The target was an anti-sigma factor antagonist from Anaerotignum, possibly a single domain of the full protein. Its binding site combined a largely hydrophobic helical surface with a neighbouring loop whose backbone was available for hydrogen bonding.

Target sequence: MELKFLKRNRTLIIKIDGEIDHHTCEVLRGETDRAFEKMGGKNIIFRMGGVSFMDSSGIGAIIGRYKNIQRLGGRIAVAEANERVEQIFRLSAMQSLIPSFPNIDLALEYVEGGKN

Starting binder, a nanobody (VHH) of 124 residues: QVQLQESGGGLVQTGGSLRLSCKASGRTDGLLLMAWSRQAPGKQREFVASIFWIGDFTYYSGSVKGRFTVSRDNAKETVYLQMNDLKPEDSAVYYCAALLRIRADDPPGSFDYWGRGTQVTVSS

The two are predicted to dock like this:
Amino acid sequence: MELKFLKRNRTLIIKIDGEIDHHTCEVLRGETDRAFEKMGGKNIIFRMGGVSFMDSSGIGAIIGRYKNIQRLGGRIAVAEANERVEQIFRLSAMQSLIPSFPNIDLALEYVEGGKN
Amino acid sequence: QVQLQESGGGLVQTGGSLRLSCKASGRTDGLLLMAWSRQAPGKQREFVASIFWIGDFTYYSGSVKGRFTVSRDNAKETVYLQMNDLKPEDSAVYYCAALLRIRADDPPGSFDYWGRGTQVTVSS
């Protein structure tokens, strides 16, 4: 699993490549939380176009970030998820909590829309 | 390996109710999603309802929303489908399915494990 962090305004953009499982989800959680705190962030976007595998631990890490961001009055979104990930997010009703967008620009409009 | 066993099917009158159960056994650590699908004679298998193992997230097909409720027993690896206001078009073999992981290259609508099914017949 590889992570890349980008900052835009108060939004942390996290590009995830590879597998999110019980081994890698701790790295995702720890590095995301550290990067978010360091920048004084408010919103998160997960860029998931390179995610090839995800189990319950990986989903849990994403939901955990949603709960934290919601407490801070921020927004969270997913961008560039493949068709299979999109389908499972729909079947789990997760998209009502963490919307999914085809590209980063639309995700940015959502998480930063009406707030500044 | 996960084994799924459905129960609770049978014959019921239009407007009646049934409760299906699906017990998961074997290596059930890390269950992500359990779902119900059904297949009527001459038709393709169709999604009915799902429950996400993390939290209380449920999802329903349009044809059953408001009539069916999916739930689980916190102490058991068991999922239930409460079917109310049953109609003849609900007659089908009902299958339980389990997903443990999301793989990017899996076909749409696929699950890792399937049960053998239980017959539901709704008479006029």

Residues are numbered sequentially along each chain, not by an antibody scheme. On the target, the loop ran from V51 to D55 and led into a helix bearing S56, I59 and I63, while a mostly helical stretch from N82 to L97 supplied the rest of the site. Every structure and every effect on binding described here was computed, not measured. Each round made one mutation in the reference, meaning the best design up to that point.

## Round 1: I54F

I54F, in CDR2, left predicted binding about the same. The isoleucine had rested against target S56 and I59, whereas the phenylalanine kept only S56. The larger ring apparently brought no better fit to this helix, and the starting design remained the reference.

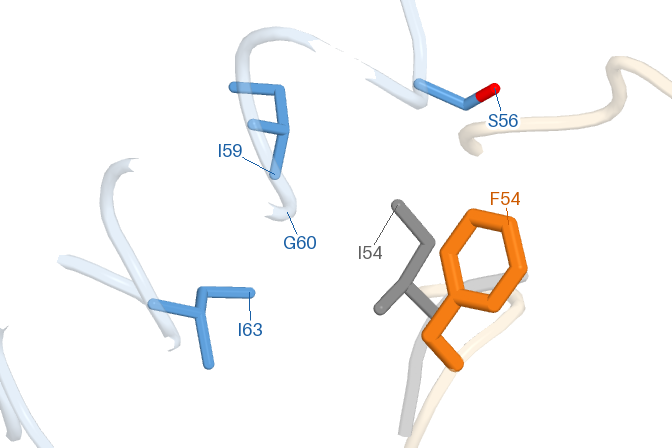
I54F, with the old side chain in gray, the new one in orange and target S56, I59, G60 and I63 in blue. These views use one predicted model apiece and draw its polar contacts as dashes; some don't hold up in repeat predictions, and the text doesn't count them.

## Round 2: T58F

The CDR2 mutation T58F came out level in the prediction and was not kept. Threonine had grazed target A93, and phenylalanine only brushed S92 and A93. Binder F52 gained contact with target I88, and binder F57 with target S92, but position 58 itself stayed at the margin of the interface.

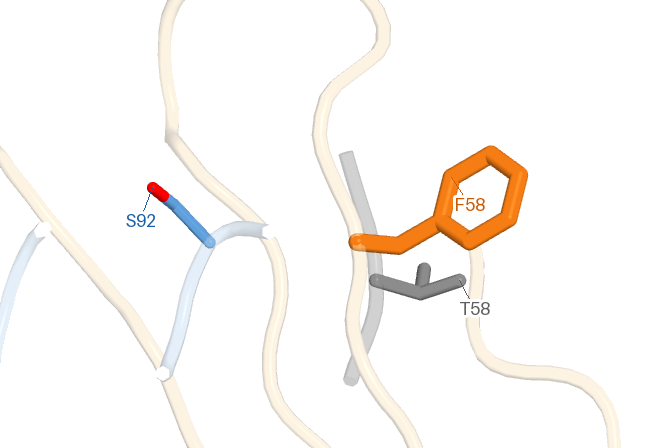
T58F beside target S92.

## Round 3: R101L

With R101L in CDR3, the modelled interaction was essentially unchanged. Leucine lay against target F53, as arginine had, and also reached D55. Elsewhere, binder I102 picked up target I59 while binder I54 lost target S56. The positive charge at position 101 seemed dispensable, but the reference kept its arginine.

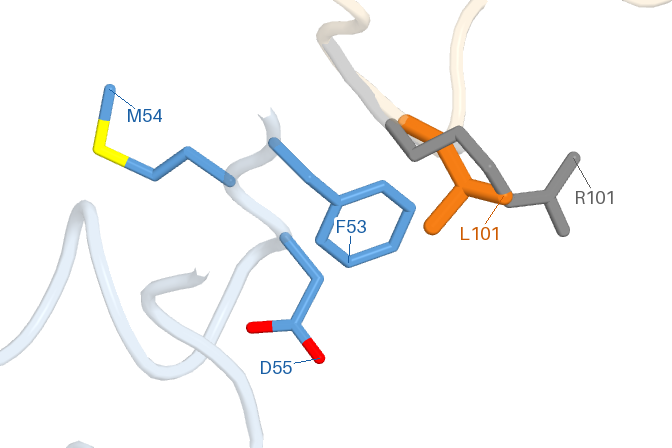
R101L with target F53, M54 and D55.

## Round 4: Y59L

Y59L, in CDR2, was predicted to diminish binding. Tyrosine had spanned target R90 and L91, and leucine held only L91. An aromatic ring offers a broad face for a long arginine side chain to lie along, and the shorter leucine probably could not cover both residues. The tyrosine stayed.

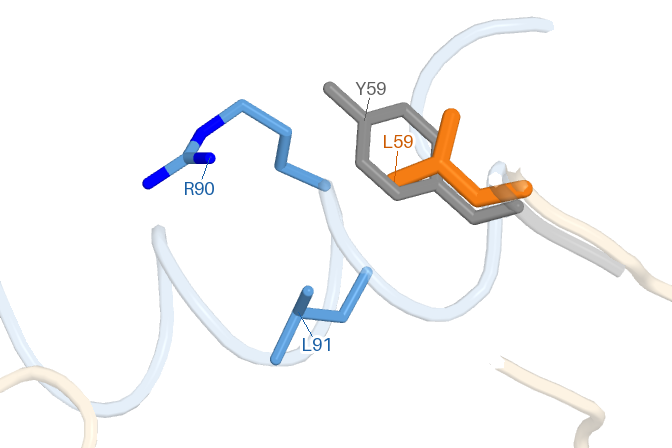
Y59L next to target R90 and L91.

## Round 5: L100F

L100F, in CDR3, came out ahead in the prediction and became part of the reference. Leucine and phenylalanine both made only glancing contact with target D55 and S56, so the contacts did not explain the gain. The ring may have helped support the CDR3 conformation, though that is conjecture.

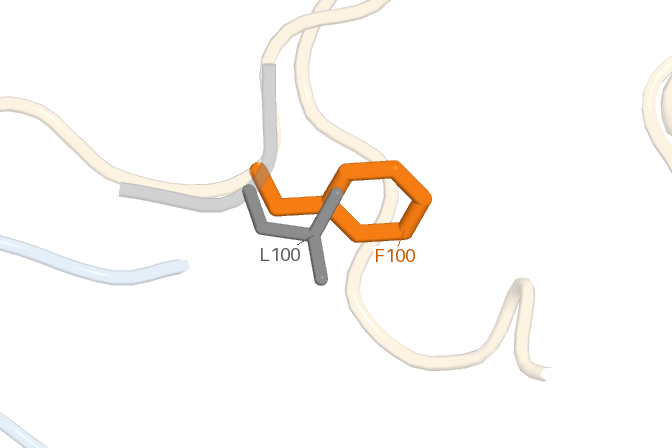
L100F, with no target residue close enough to be drawn.

## Round 6: I102T

The CDR3 mutation I102T made the modelled interaction much weaker and was discarded. Isoleucine had nestled among target M54, V85 and I88. Threonine preserved the backbone hydrogen bond with M54 and the contacts with M54 and I88, but lost V85. It formed a hydrogen bond to target R84, while binder S110 lost one to that residue and binder L32 gained contact with target I88. A smaller, polar side chain in this hydrophobic pocket likely cost far more than the new interactions returned.

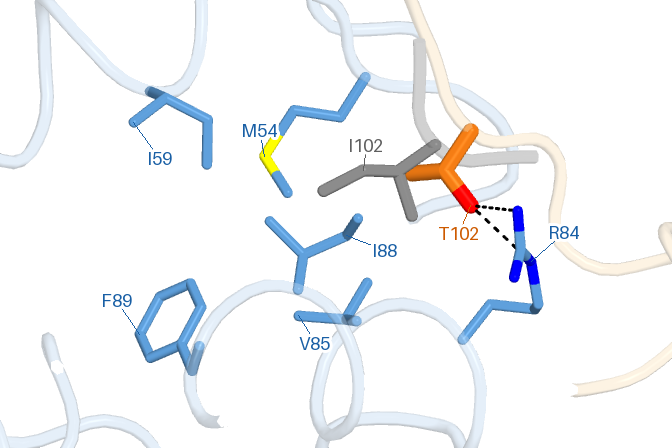
I102T among target M54, I59, R84, V85, I88 and F89.

## Round 7: A104Q

A104Q, in CDR3, had no appreciable effect on predicted binding. Glutamine retained alanine's contact and backbone hydrogen bond with target S52 and extended to N82, and binder D106 formed a salt bridge with target R84. Such polar additions may do little more than replace interactions with water. The mutation was not carried forward.

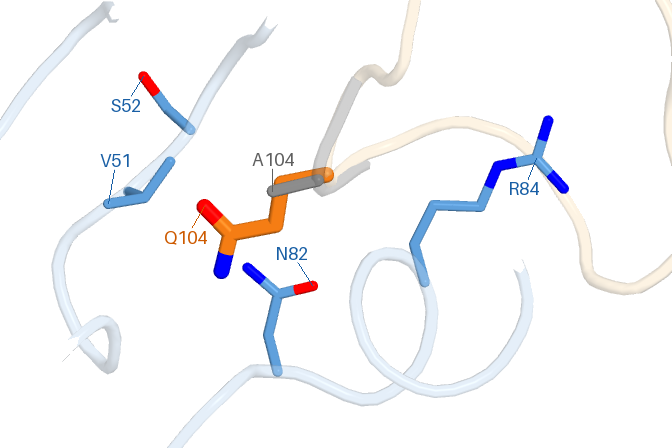
A104Q with target V51, S52, N82 and R84.

## Round 8: F52L

F52L, in CDR2, finished about even with the reference in the prediction and was not adopted. Leucine met target I59 and S92 just as phenylalanine had, suggesting that a nonpolar side chain could serve here without being aromatic.

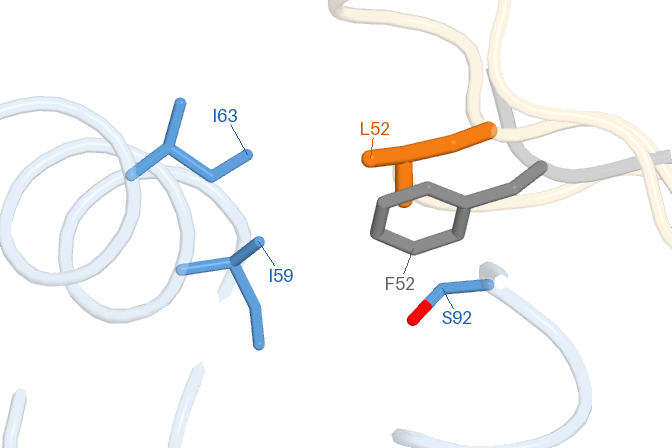
F52L facing target I59, I63 and S92.

## Round 9: I102L

I102L, in CDR3, came out behind in the prediction, and isoleucine was retained. Leucine kept the backbone hydrogen bond with target M54, still touched M54, V85 and I88, and added R84. Binder P108 gained target E83, while binder D106 lost its contact with target R84. These exchanges did not clearly explain the decline. Taken with I102T, the result suggested that the pocket suited isoleucine's particular branching as well as its hydrophobicity.

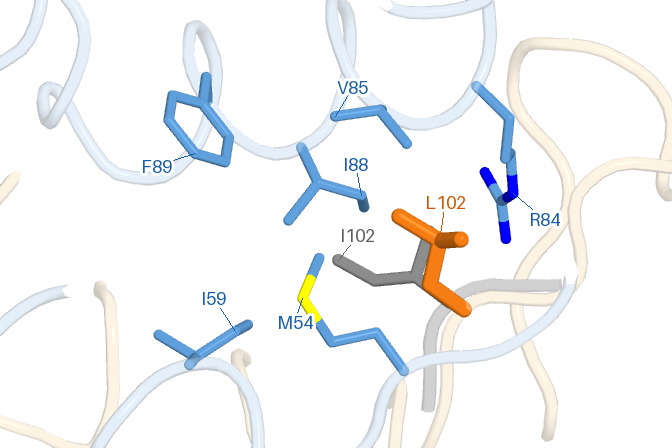
I102L surrounded by target M54, I59, R84, V85, I88 and F89.

## Round 10: L32I

L32I, in CDR1, was predicted to boost binding and joined L100F in the reference. Both isomers sat against target D55, S56 and I59, and the only new contact was between binder I102 and target I59. That contact had also appeared with R101L to no benefit, so a subtly better fit of isoleucine at the start of the target helix was a more plausible explanation.

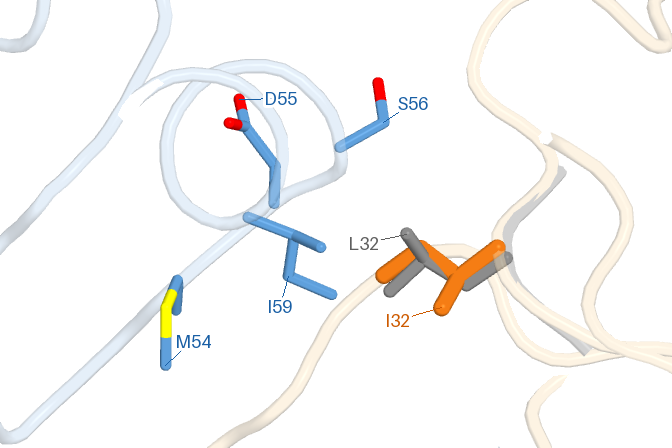
L32I alongside target M54, D55, S56 and I59.

## Round 11: G55L

With G55L in CDR2, the modelled interaction got stronger. Glycine had made no lasting contact with the target, whereas leucine reached target I63, probably extending the hydrophobic surface buried along that helix. The gain came even though binder I102 lost its contact with target I59. G55L was carried forward with L32I and L100F.

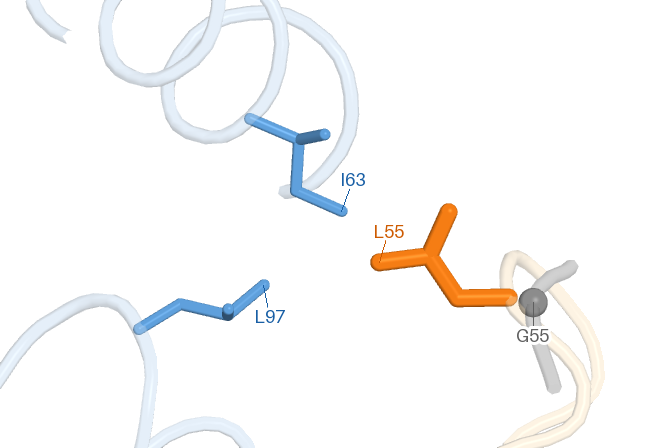
G55L with target I63 and L97.

## Round 12: F57L

Predicted binding held steady with F57L in CDR2. Leucine took over the ring's contacts with target A93 and L97, while binder I54 gained target I63 and binder I102 regained target I59. Either hydrophobic side chain appeared adequate for this patch, and the reference kept phenylalanine.

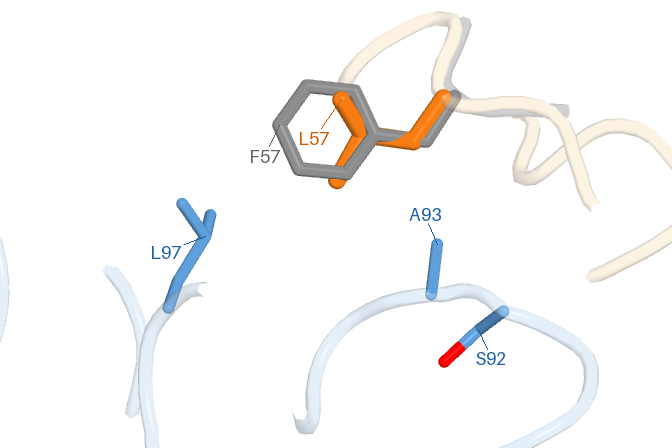
F57L near target S92, A93 and L97.

## Round 13: L33D

L33D, in CDR1, came out far behind in the prediction and was dropped. Leucine had pressed against target L91 and S92, but aspartate made no consistent target contact. The disturbance spread: binder F52, Y59 and I102 lost target I63, R90 and V85, respectively, although I102 gained target I59. A carboxylate is costly to remove from water, and placing one beside target L91 probably unsettled the surrounding hydrophobic interface.

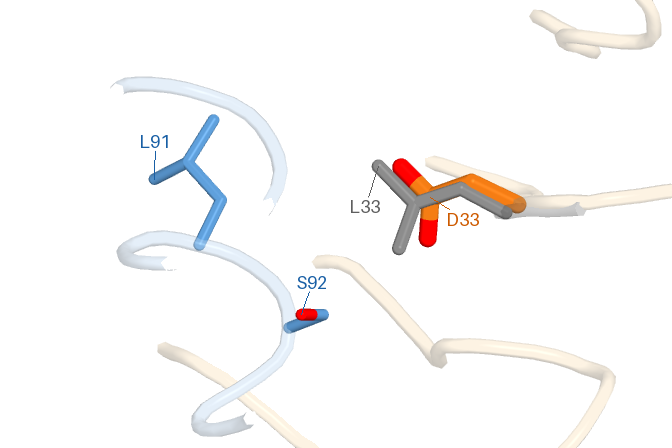
L33D opposite target L91 and S92.

## Round 14: L31A

The CDR1 mutation L31A made little difference to the modelled interaction and was not kept. Leucine had no stable contact with the target, and alanine merely skimmed target S56. The backbone of binder G30 gained a hydrogen bond to that serine, and binder L33 and I102 reached target I88 and R84, respectively. The large side chain at position 31 seemed to contribute little.

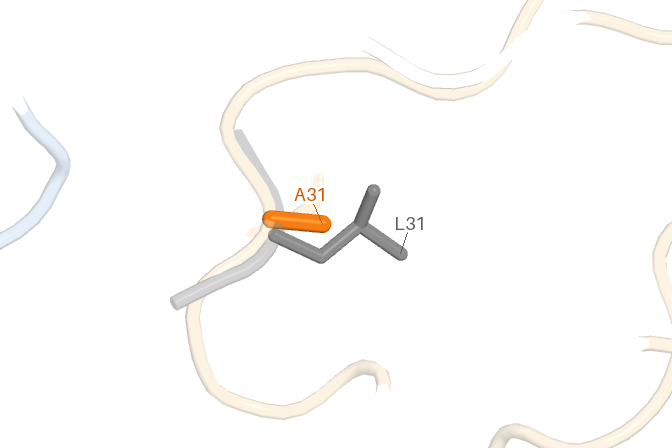
L31A, with no target residue near enough to be shown.

## Round 15: G109Q

G109Q, in CDR3, was predicted neither to boost nor to diminish binding, so glycine stayed. Both residues hydrogen-bonded to target Q87 through the backbone, which presumably explained why adding a side chain mattered so little. Binder I102 again picked up target I59.

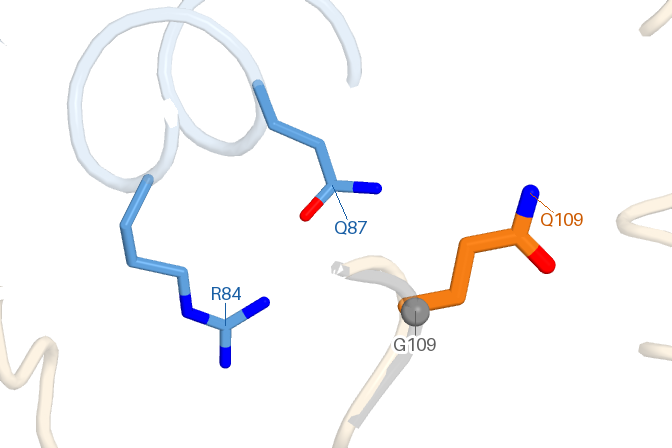
G109Q with target R84 and Q87.

## Round 16: G30S

G30S, in CDR1, came out on a par with the reference in the prediction and was set aside. Serine, like glycine, touched target S56 only lightly, and binder I102 gained contact with target R84. The added hydroxyl apparently found no useful partner on the target.

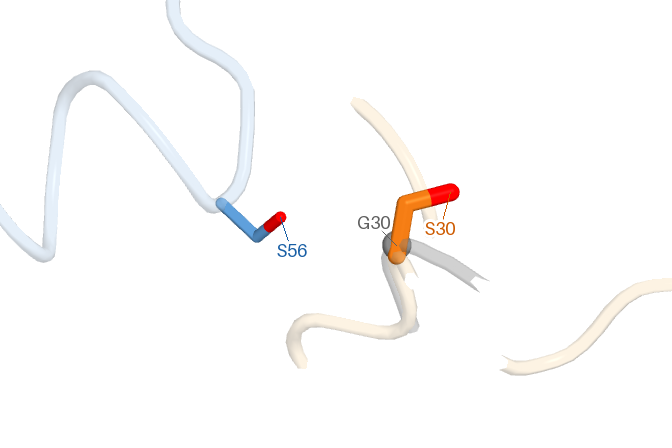
G30S beside target S56.

## Round 17: G109E

The modelled interaction stayed about as strong with G109E in CDR3. Glutamate preserved glycine's backbone hydrogen bond to target Q87 but formed no salt bridge with nearby target R84. As with glutamine, the position seemed to act through its main chain, and the reference was unchanged.

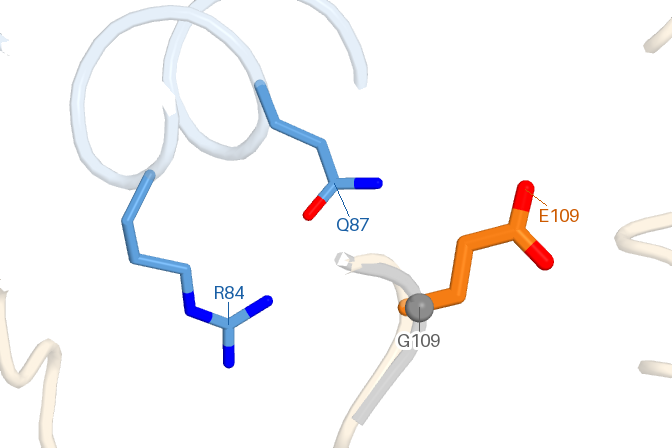
G109E near target R84 and Q87.

## Round 18: R103N

R103N, in CDR3, left predicted binding much as it was and was not adopted. Asparagine leaned on target F53 as arginine had, implying that this contact required neither arginine's length nor its charge.

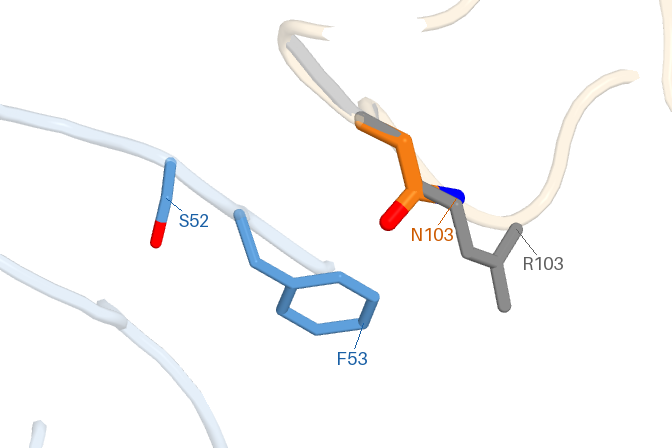
R103N with target S52 and F53.

## The resulting design

The best design overall was the reference established in round 11, carrying L32I, G55L and L100F. It came out far ahead of the starting nanobody in the prediction, and its interface was modelled with confidence.

Final sequence: QVQLQESGGGLVQTGGSLRLSCKASGRTDGLILMAWSRQAPGKQREFVASIFWILDFTYYSGSVKGRFTVSRDNAKETVYLQMNDLKPEDSAVYYCAALFRIRADDPPGSFDYWGRGTQVTVSS

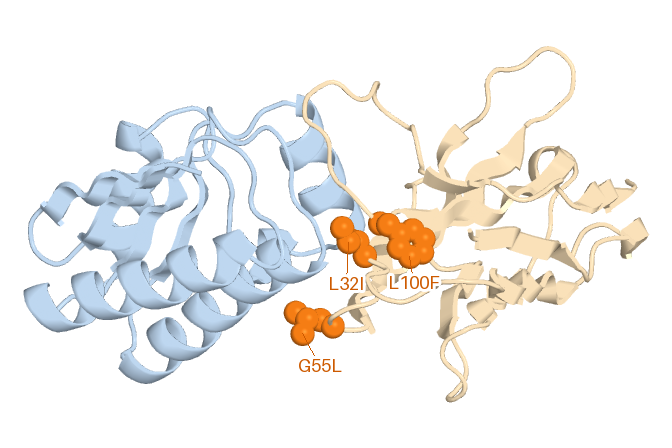
The whole final complex, with the target in pale blue, the binder in pale orange and the side chains from L32I, G55L and L100F as orange spheres.

## What this target wants from a binder

The predictions favored well-fitted hydrophobic side chains over the target's helices. Binder position 102, among target M54, V85 and I88, did better with isoleucine than with leucine or threonine. Around target L91, which binder F47 and S50 also engaged, leucine was strongly preferred to aspartate at binder position 33, and tyrosine to leucine at 59. Along the target helix bearing I59 and I63, the favored binder residues were isoleucine at 32 and leucine at 55. Binder positions 52 and 57 accepted either phenylalanine or leucine, while phenylalanine was preferred at 100 for reasons the contacts did not reveal.

The polar anchoring relied largely on backbone atoms: binder I102 and A104 paired with target M54 and S52, and binder G109 and S110 bonded to target Q87 and R84. The side chains tried at binder positions 30, 31, 54, 58, 101, 103, 104 and 109 changed little. The predictions argued against putting a negative charge beside target L91, reshaping binder I102 or making it polar, and giving up the ring that reached target R90.